Client: The target is an archaeal SRPBCC domain-containing protein: MESLKFEVKVVAPLGEVYEAWLDTDTIKKWFSPEAHIDPRLEGAYELFFDPKDHDHMSTKGCTITQFKPKELLGFSWKGPDQYAELMNEPTPSTQVKVDFREENGETRLSLEHTGWGEGEQWAEAREWHRSAWEDVLAQLKSFMSGK

The starting minibinder is: DEEEEELEEAMEKLARALVEAGLENFPYIALSALDQIFKAFRKKGKKLKKKKQRKAYRKFRRILKEIREEEEEEQ

Folding the sequences together gives this model.
Amino acid sequence: MESLKFEVKVVAPLGEVYEAWLDTDTIKKWFSPEAHIDPRLEGAYELFFDPKDHDHMSTKGCTITQFKPKELLGFSWKGPDQYAELMNEPTPSTQVKVDFREENGETRLSLEHTGWGEGEQWAEAREWHRSAWEDVLAQLKSFMSGK
Amino acid sequence: DEEEEELEEAMEKLARALVEAGLENFPYIALSALDQIFKAFRKKGKKLKKKKQRKAYRKFRRILKEIREEEEEEQ
Repeated sequence: MESLKFEVKVVAPLGEVYEAWLDTDTIKKWFSPEAHIDPRLEGAYELFFDPKDHDHMSTKGCTITQFKPKELLGFSWKGPDQYAELMNEPTPSTQVKVDFREENGETRLSLEHTGWGEGEQWAEAREWHRSAWEDVLAQLKSFMSGK
Repeated sequence: DEEEEELEEAMEKLARALVEAGLENFPYIALSALDQIFKAFRKKGKKLKKKKQRKAYRKFRRILKEIREEEEEEQ
């Protein structure tokens, strides 16, 4: 099934925008209330959306699959509980890639989410994530501009 | 429609609870919480069609944004 693709301009220096995806103290301001990230290829990329239950509503067990400082960040992904059987079992099947490019002292960010299966359930999960990513990227833009 | 009013009231209460807990900025949490409302409606025999669920998602996101902006202006 077709990937999800987004492109946004972030009014902030590239290095700061790139670090906002990797620095756990920063991520807690815009993406997830808790995170465990080891910034290296095959390092952990775990977001915990429910701080009271790390086994649900999280990307626990996800890893960085593409890593090129200030250029590229890719990681595996887990869907929310309602799509967990579809997206996360037996192993996470979707992948997020974020490309960063400097543009006039600001950052152009491209996000692609791939690995969507076929059928109505996959289409629903994909549209759910389209809405979620729109909001997440809007939050990133707001956070970075308000610094 | 009484069913639509019940849904909107639940969404507004949920949105304010998320803002109060400081969780309104985490869309993954917000959208998943809304889906719990849909699950509760199904248990009461009030299944919402997907079209209405999509409309509710859009409205819920708008409500969260408005409440968040309201809180920011008060500070």

Consultant: All structures and binding outcomes here are computed predictions, not measurements.

Client: The binder's Y28, in helix 2, rests against target F49, M57, W77, P80 and W128. Would Y28F likely compromise its hold?

Consultant: Unlikely; the hold is predicted to tighten, making this the baseline. The ring leaves target M57 and P80 but adds F31, A132, W133 and V136. Shedding the hydroxyl probably lets it settle among these nonpolar side chains.

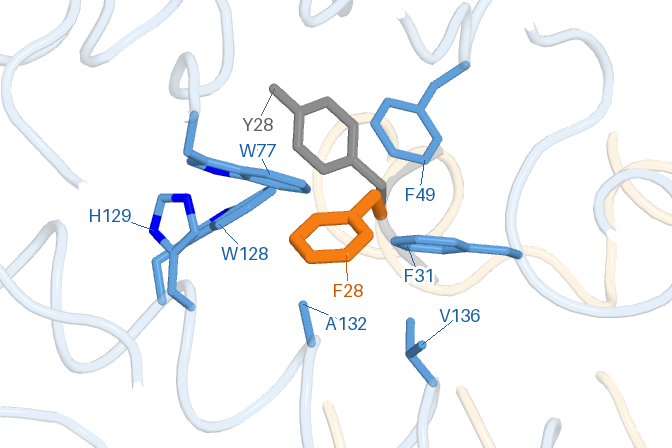
Y28F near target F31, F49, W77 and W128, with the old side chain gray, the new one orange and target residues blue. Throughout, dashed lines are the polar contacts of just the one model drawn; the text goes by what most predictions agree on, which may be fewer bonds.

Client: Binder loop residues L23 and F26 touch target P33, with F26 also covering K28, W30, F31 and S32, while binder I29 grazes target F49. Is the L23I, F26S, I29Y mutant stronger or weaker than the baseline?

Consultant: Weaker, by prediction. Binder I23 loses steady contact and S26 keeps only target P33, although Y29 reaches target F49, D50 and M57. Reduced loop packing may be responsible, but no replacement is isolated.

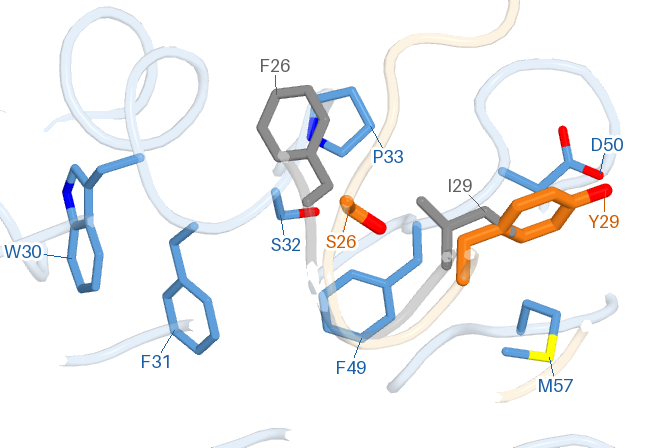
F26S and I29Y beside target F31, P33, F49 and M57.

Client: Binder D35 hydrogen-bonds to target Q82 and W128, and R61, in helix 3, forms a salt bridge with target D135. Is the F26V, D35Y, R61Y mutant a better binder?

Consultant: No, it is predicted to be on par, so the baseline stays. Binder V26 touches target P33 and F49, while Y35 and Y61 hydrogen-bond to target E124 and D135, respectively. New contacts may offset lost ones.

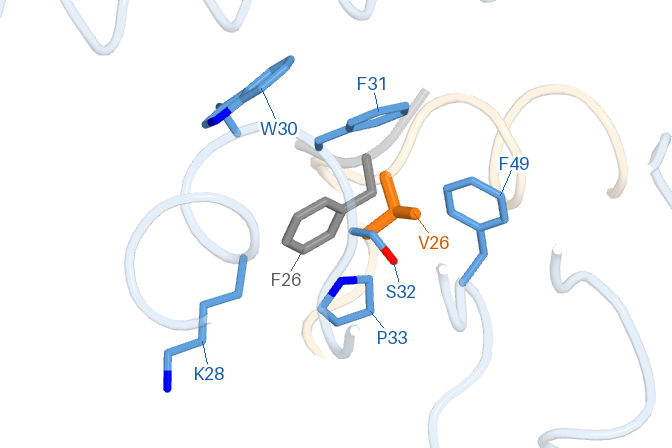
F26V beside target K28, F31, P33 and F49.

Client: The backbone of binder loop residue N25 hydrogen-bonds to target Q139. Is binding enhanced by N25I with F28D and D35Q, at the nonpolar pocket and the Q82 contact?

Consultant: No, predicted binding is greatly diminished, and no reliable bound structure emerges. Burying aspartate's charge is the likeliest problem, though the other replacements may contribute.

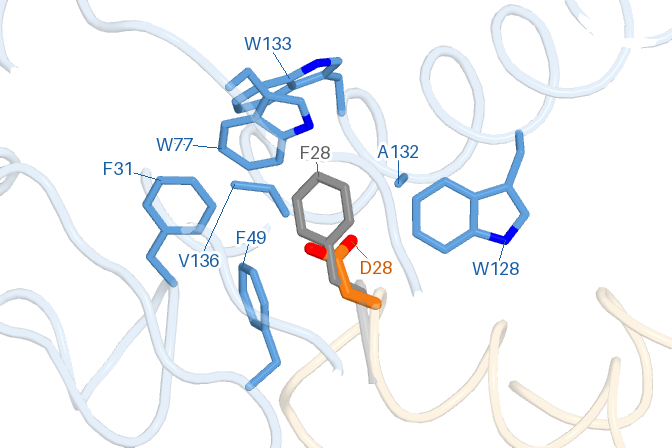
F28D amid target F31, F49, W77 and W128.

Client: At the Q139 contact, the pocket and the D135 bridge, would N25A, F28M and R61Y likely compromise the hold?

Consultant: Yes, a looser hold is predicted. Binder A25 only brushes the target, Y61 hydrogen-bonds to target D135, and M28 misses target F31. Flexible methionine may fill the pocket less well than a ring, though it isn't changed alone.

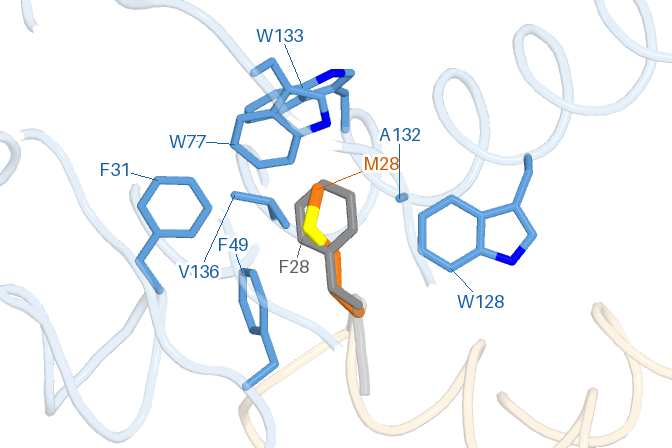
F28M amid target F31, F49, W77 and W133.

Client: Binder P27 lies against target D135, V136 and Q139, and Y57 touches target S131 and hydrogen-bonds to D135. Is P27S, I29V, Y57R, which also trims the residue grazing F49, stronger or weaker?

Consultant: Stronger in the predictions, and all three carry forward. Binder S27 hydrogen-bonds to the target's A132 backbone, V29 meets target P33 and F49, and R57 lies against target W128. Serine offers a hydroxyl that proline lacks, which may help, but the credit can't be divided.

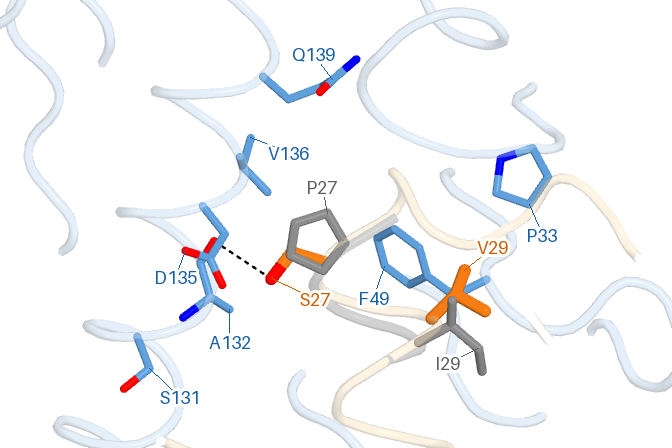
P27S and I29V beside target P33, F49, A132 and D135.

Client: Binder Q53, in helix 3, just brushes target Q82. Is the Q53K mutant a better binder?

Consultant: No, it is predicted to be poorer. The lysine finds no stable partner, and binder R61 slips off target S131. These small changes don't clearly explain the decline.

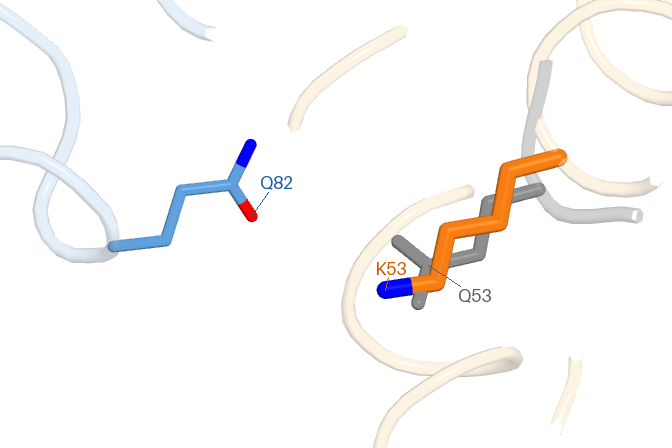
Q53K near target Q82.

Client: Binder L31 sits against target W128, S131 and A132, R57 touches W128, and R61 bonds with target S131, E134 and D135. Is binding enhanced by L31F, R57K and R61K?

Consultant: No, it is expected to fall sharply. Binder F31 keeps leucine's partners, but K57 hardly reaches W128, K61 retains only D135, and binder S27 loses its hydrogen bond. Lysine lacks arginine's broad, multiply bonding tip, and the bulkier ring may also shift helix 2.

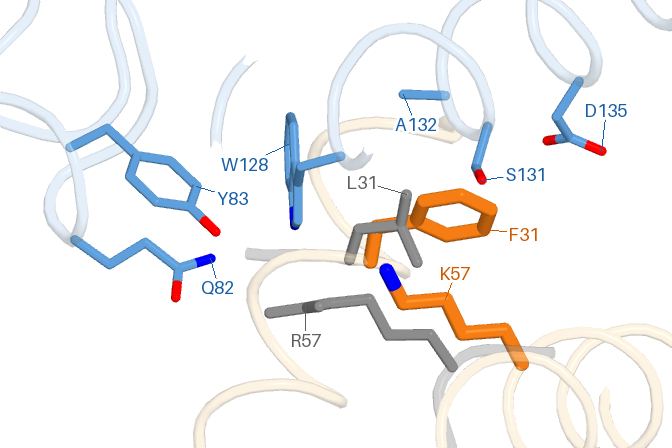
L31F and R57K beside target W128, S131 and A132.

Client: Binder N25 touches target Q139, F28 fills the pocket, and R54 skims target E124. Would N25A, F28E and R54K likely compromise the hold?

Consultant: Yes, severely, according to the prediction, which yields no trustworthy complex. As with aspartate, a charge in the nonpolar pocket is the main suspect.

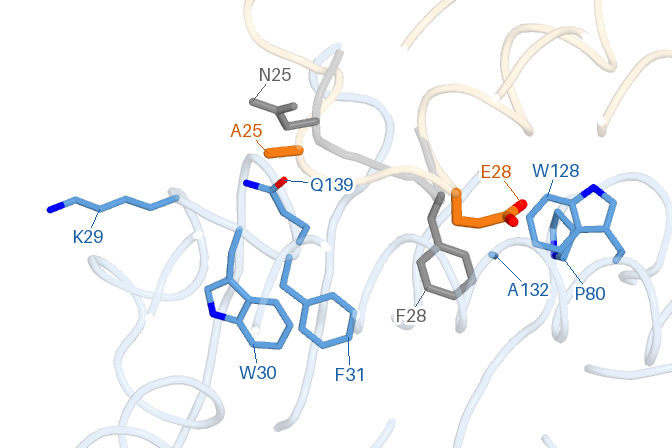
F28E and N25A laid onto the earlier design's pose, near target W30, F31, W128 and Q139.

Client: Binder L64, in helix 3, has no lasting target contact. Is L64R stronger or weaker than the baseline?

Consultant: Stronger, as modelled, and it becomes the baseline. The arginine forms a salt bridge with target D135, while binder S27 trades its A132 hydrogen bond for bonds to target D135 and the V136 backbone. A long, positive side chain apparently reaches an acid that leucine cannot use.

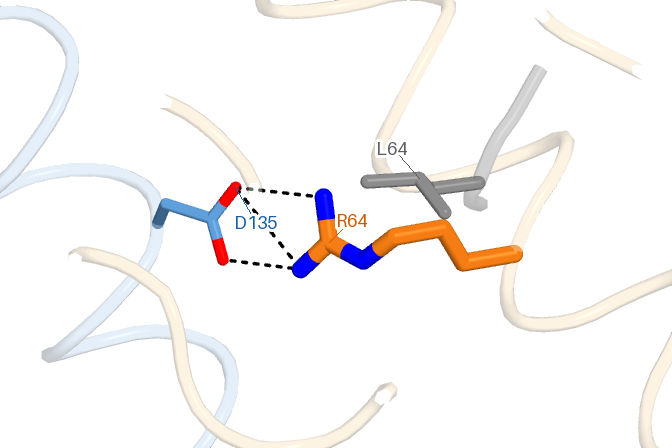
L64R beside target D135.

Client: Binder loop residues D1 and E24 make no steady contact, while F26 covers the target's stretch from K28 to P33. Is D1S, E24D, F26Y a better binder?

Consultant: Yes, it is predicted to be better, and all three are kept. Binder Y26 preserves most of the ring's packing and adds a hydrogen bond to the target's K28 backbone. That is the plausible gain, since S1 and D24 stay out of contact, though their effects aren't separated.

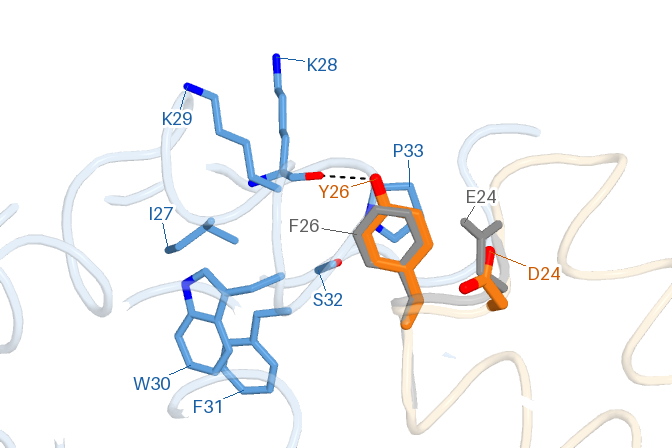
F26Y and E24D near target K28, F31, S32 and P33.

Client: Binder F28 occupies the pocket, R57 touches target W128 and S131, and R64 pairs with target D135. Is binding enhanced by F28L, R57E and R64N?

Consultant: No, predicted binding drops steeply, leaving no dependable arrangement to inspect. Leucine may underfill the pocket, asparagine cannot form a salt bridge, and glutamate brings negative charge toward an acidic target helix. Any of these could matter.

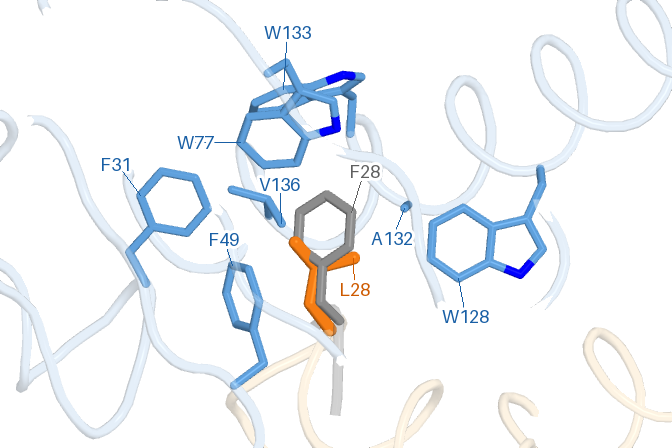
F28L amid target F31, F49, W77 and W128.

Client: Binder D35 still hydrogen-bonds to target Q82 and W128. Would D35G likely compromise the hold?

Consultant: Yes, the hold is predicted to weaken. Glycine loses both partners and may destabilize helix 2. Tyrosine was tolerated here alongside other replacements, so a side chain with polar contacts may matter more than the charge.

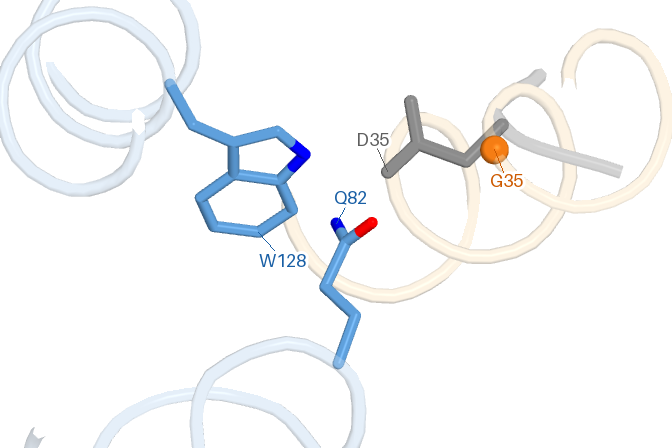
D35G near target Q82 and W128.

Client: Binder R68, in helix 3, only grazes target Q139. Is R68K stronger or weaker?

Consultant: Neither; predicted binding is equivalent, and the baseline stands. Lysine makes no persistent contact, suggesting this peripheral touch contributes little.

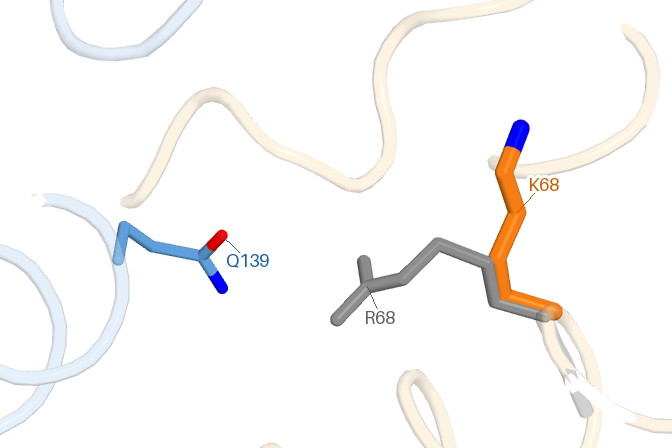
R68K near target Q139.

Client: Binder S27 hydrogen-bonds to target D135 and V136, L31 touches target W128 and A132, and K50 forms a salt bridge with target E124. Is S27V, L31A, K50S a better binder?

Consultant: No, it is predicted to be far poorer. Binder V27 still packs but loses the hydrogen bonds, A31 keeps only W128, and S50 loses contact. Polar and nonpolar losses probably add up.

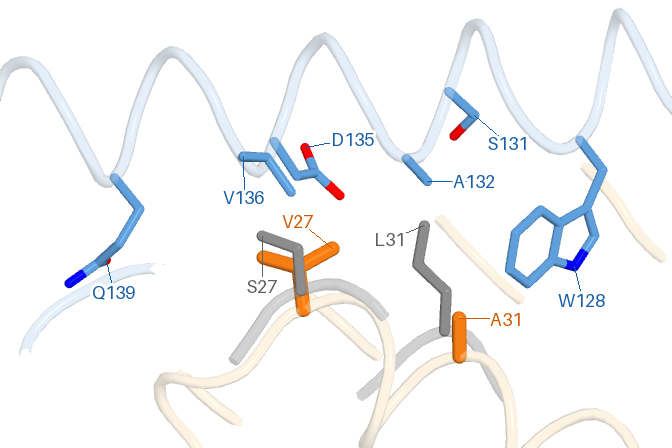
S27V and L31A beside target W128, A132, D135 and V136.

Client: Is binding enhanced by K50Q alone, at that same E124 bridge?

Consultant: No, it is essentially unaltered in the prediction, so lysine stays. Glutamine still rests against target E124 without the salt bridge, suggesting that this charge pair is dispensable.

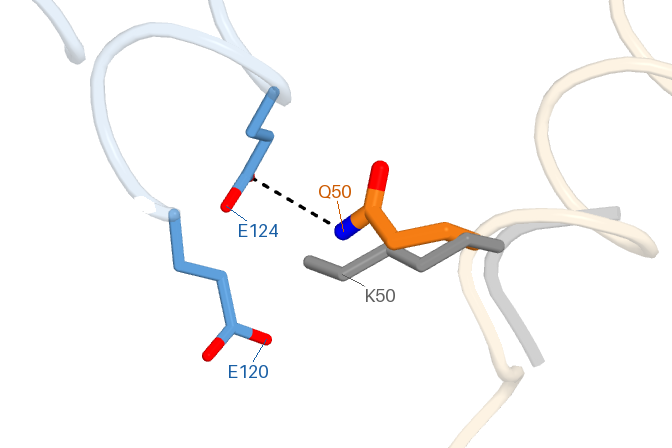
K50Q near target E120 and E124.

Client: Which design comes out best?

Consultant: The one carrying D1S, E24D, F26Y, P27S, Y28F, I29V, Y57R and L64R, predicted to bind far better than the start: SEEEEELEEAMEKLARALVEAGLDNYSFVALSALDQIFKAFRKKGKKLKKKKQRKARRKFRRIRKEIREEEEEEQ

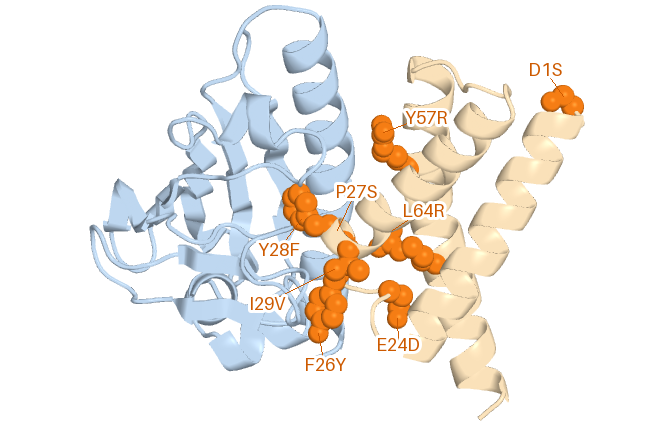
The final complex, with the target pale blue, the binder pale orange and side chains that differ from the start as orange spheres.

Client: What does this target want from a binder?

Consultant: The predictions favor phenylalanine at binder position 28, in the pocket lined by target F31, F49, W77, W128, A132, W133 and V136. They also favor arginine at 64 for target D135, and a hydrogen-bonding side chain at 35, where aspartate engages target Q82 and W128.

With less certainty, because these changed in groups, they favor tyrosine at binder 26 for the target's K28 backbone, serine at 27 for target D135 and V136, valine at 29 and leucine at 31 for nonpolar packing, and arginines at 57 and 61 along the target helix bearing W128 and D135. Binder positions 50 and 68 tolerate the conservative replacements tried.

They argue against glycine at 35, lysine at 53 and, above all, acids at 28, although every nonaromatic residue tried there came with other replacements.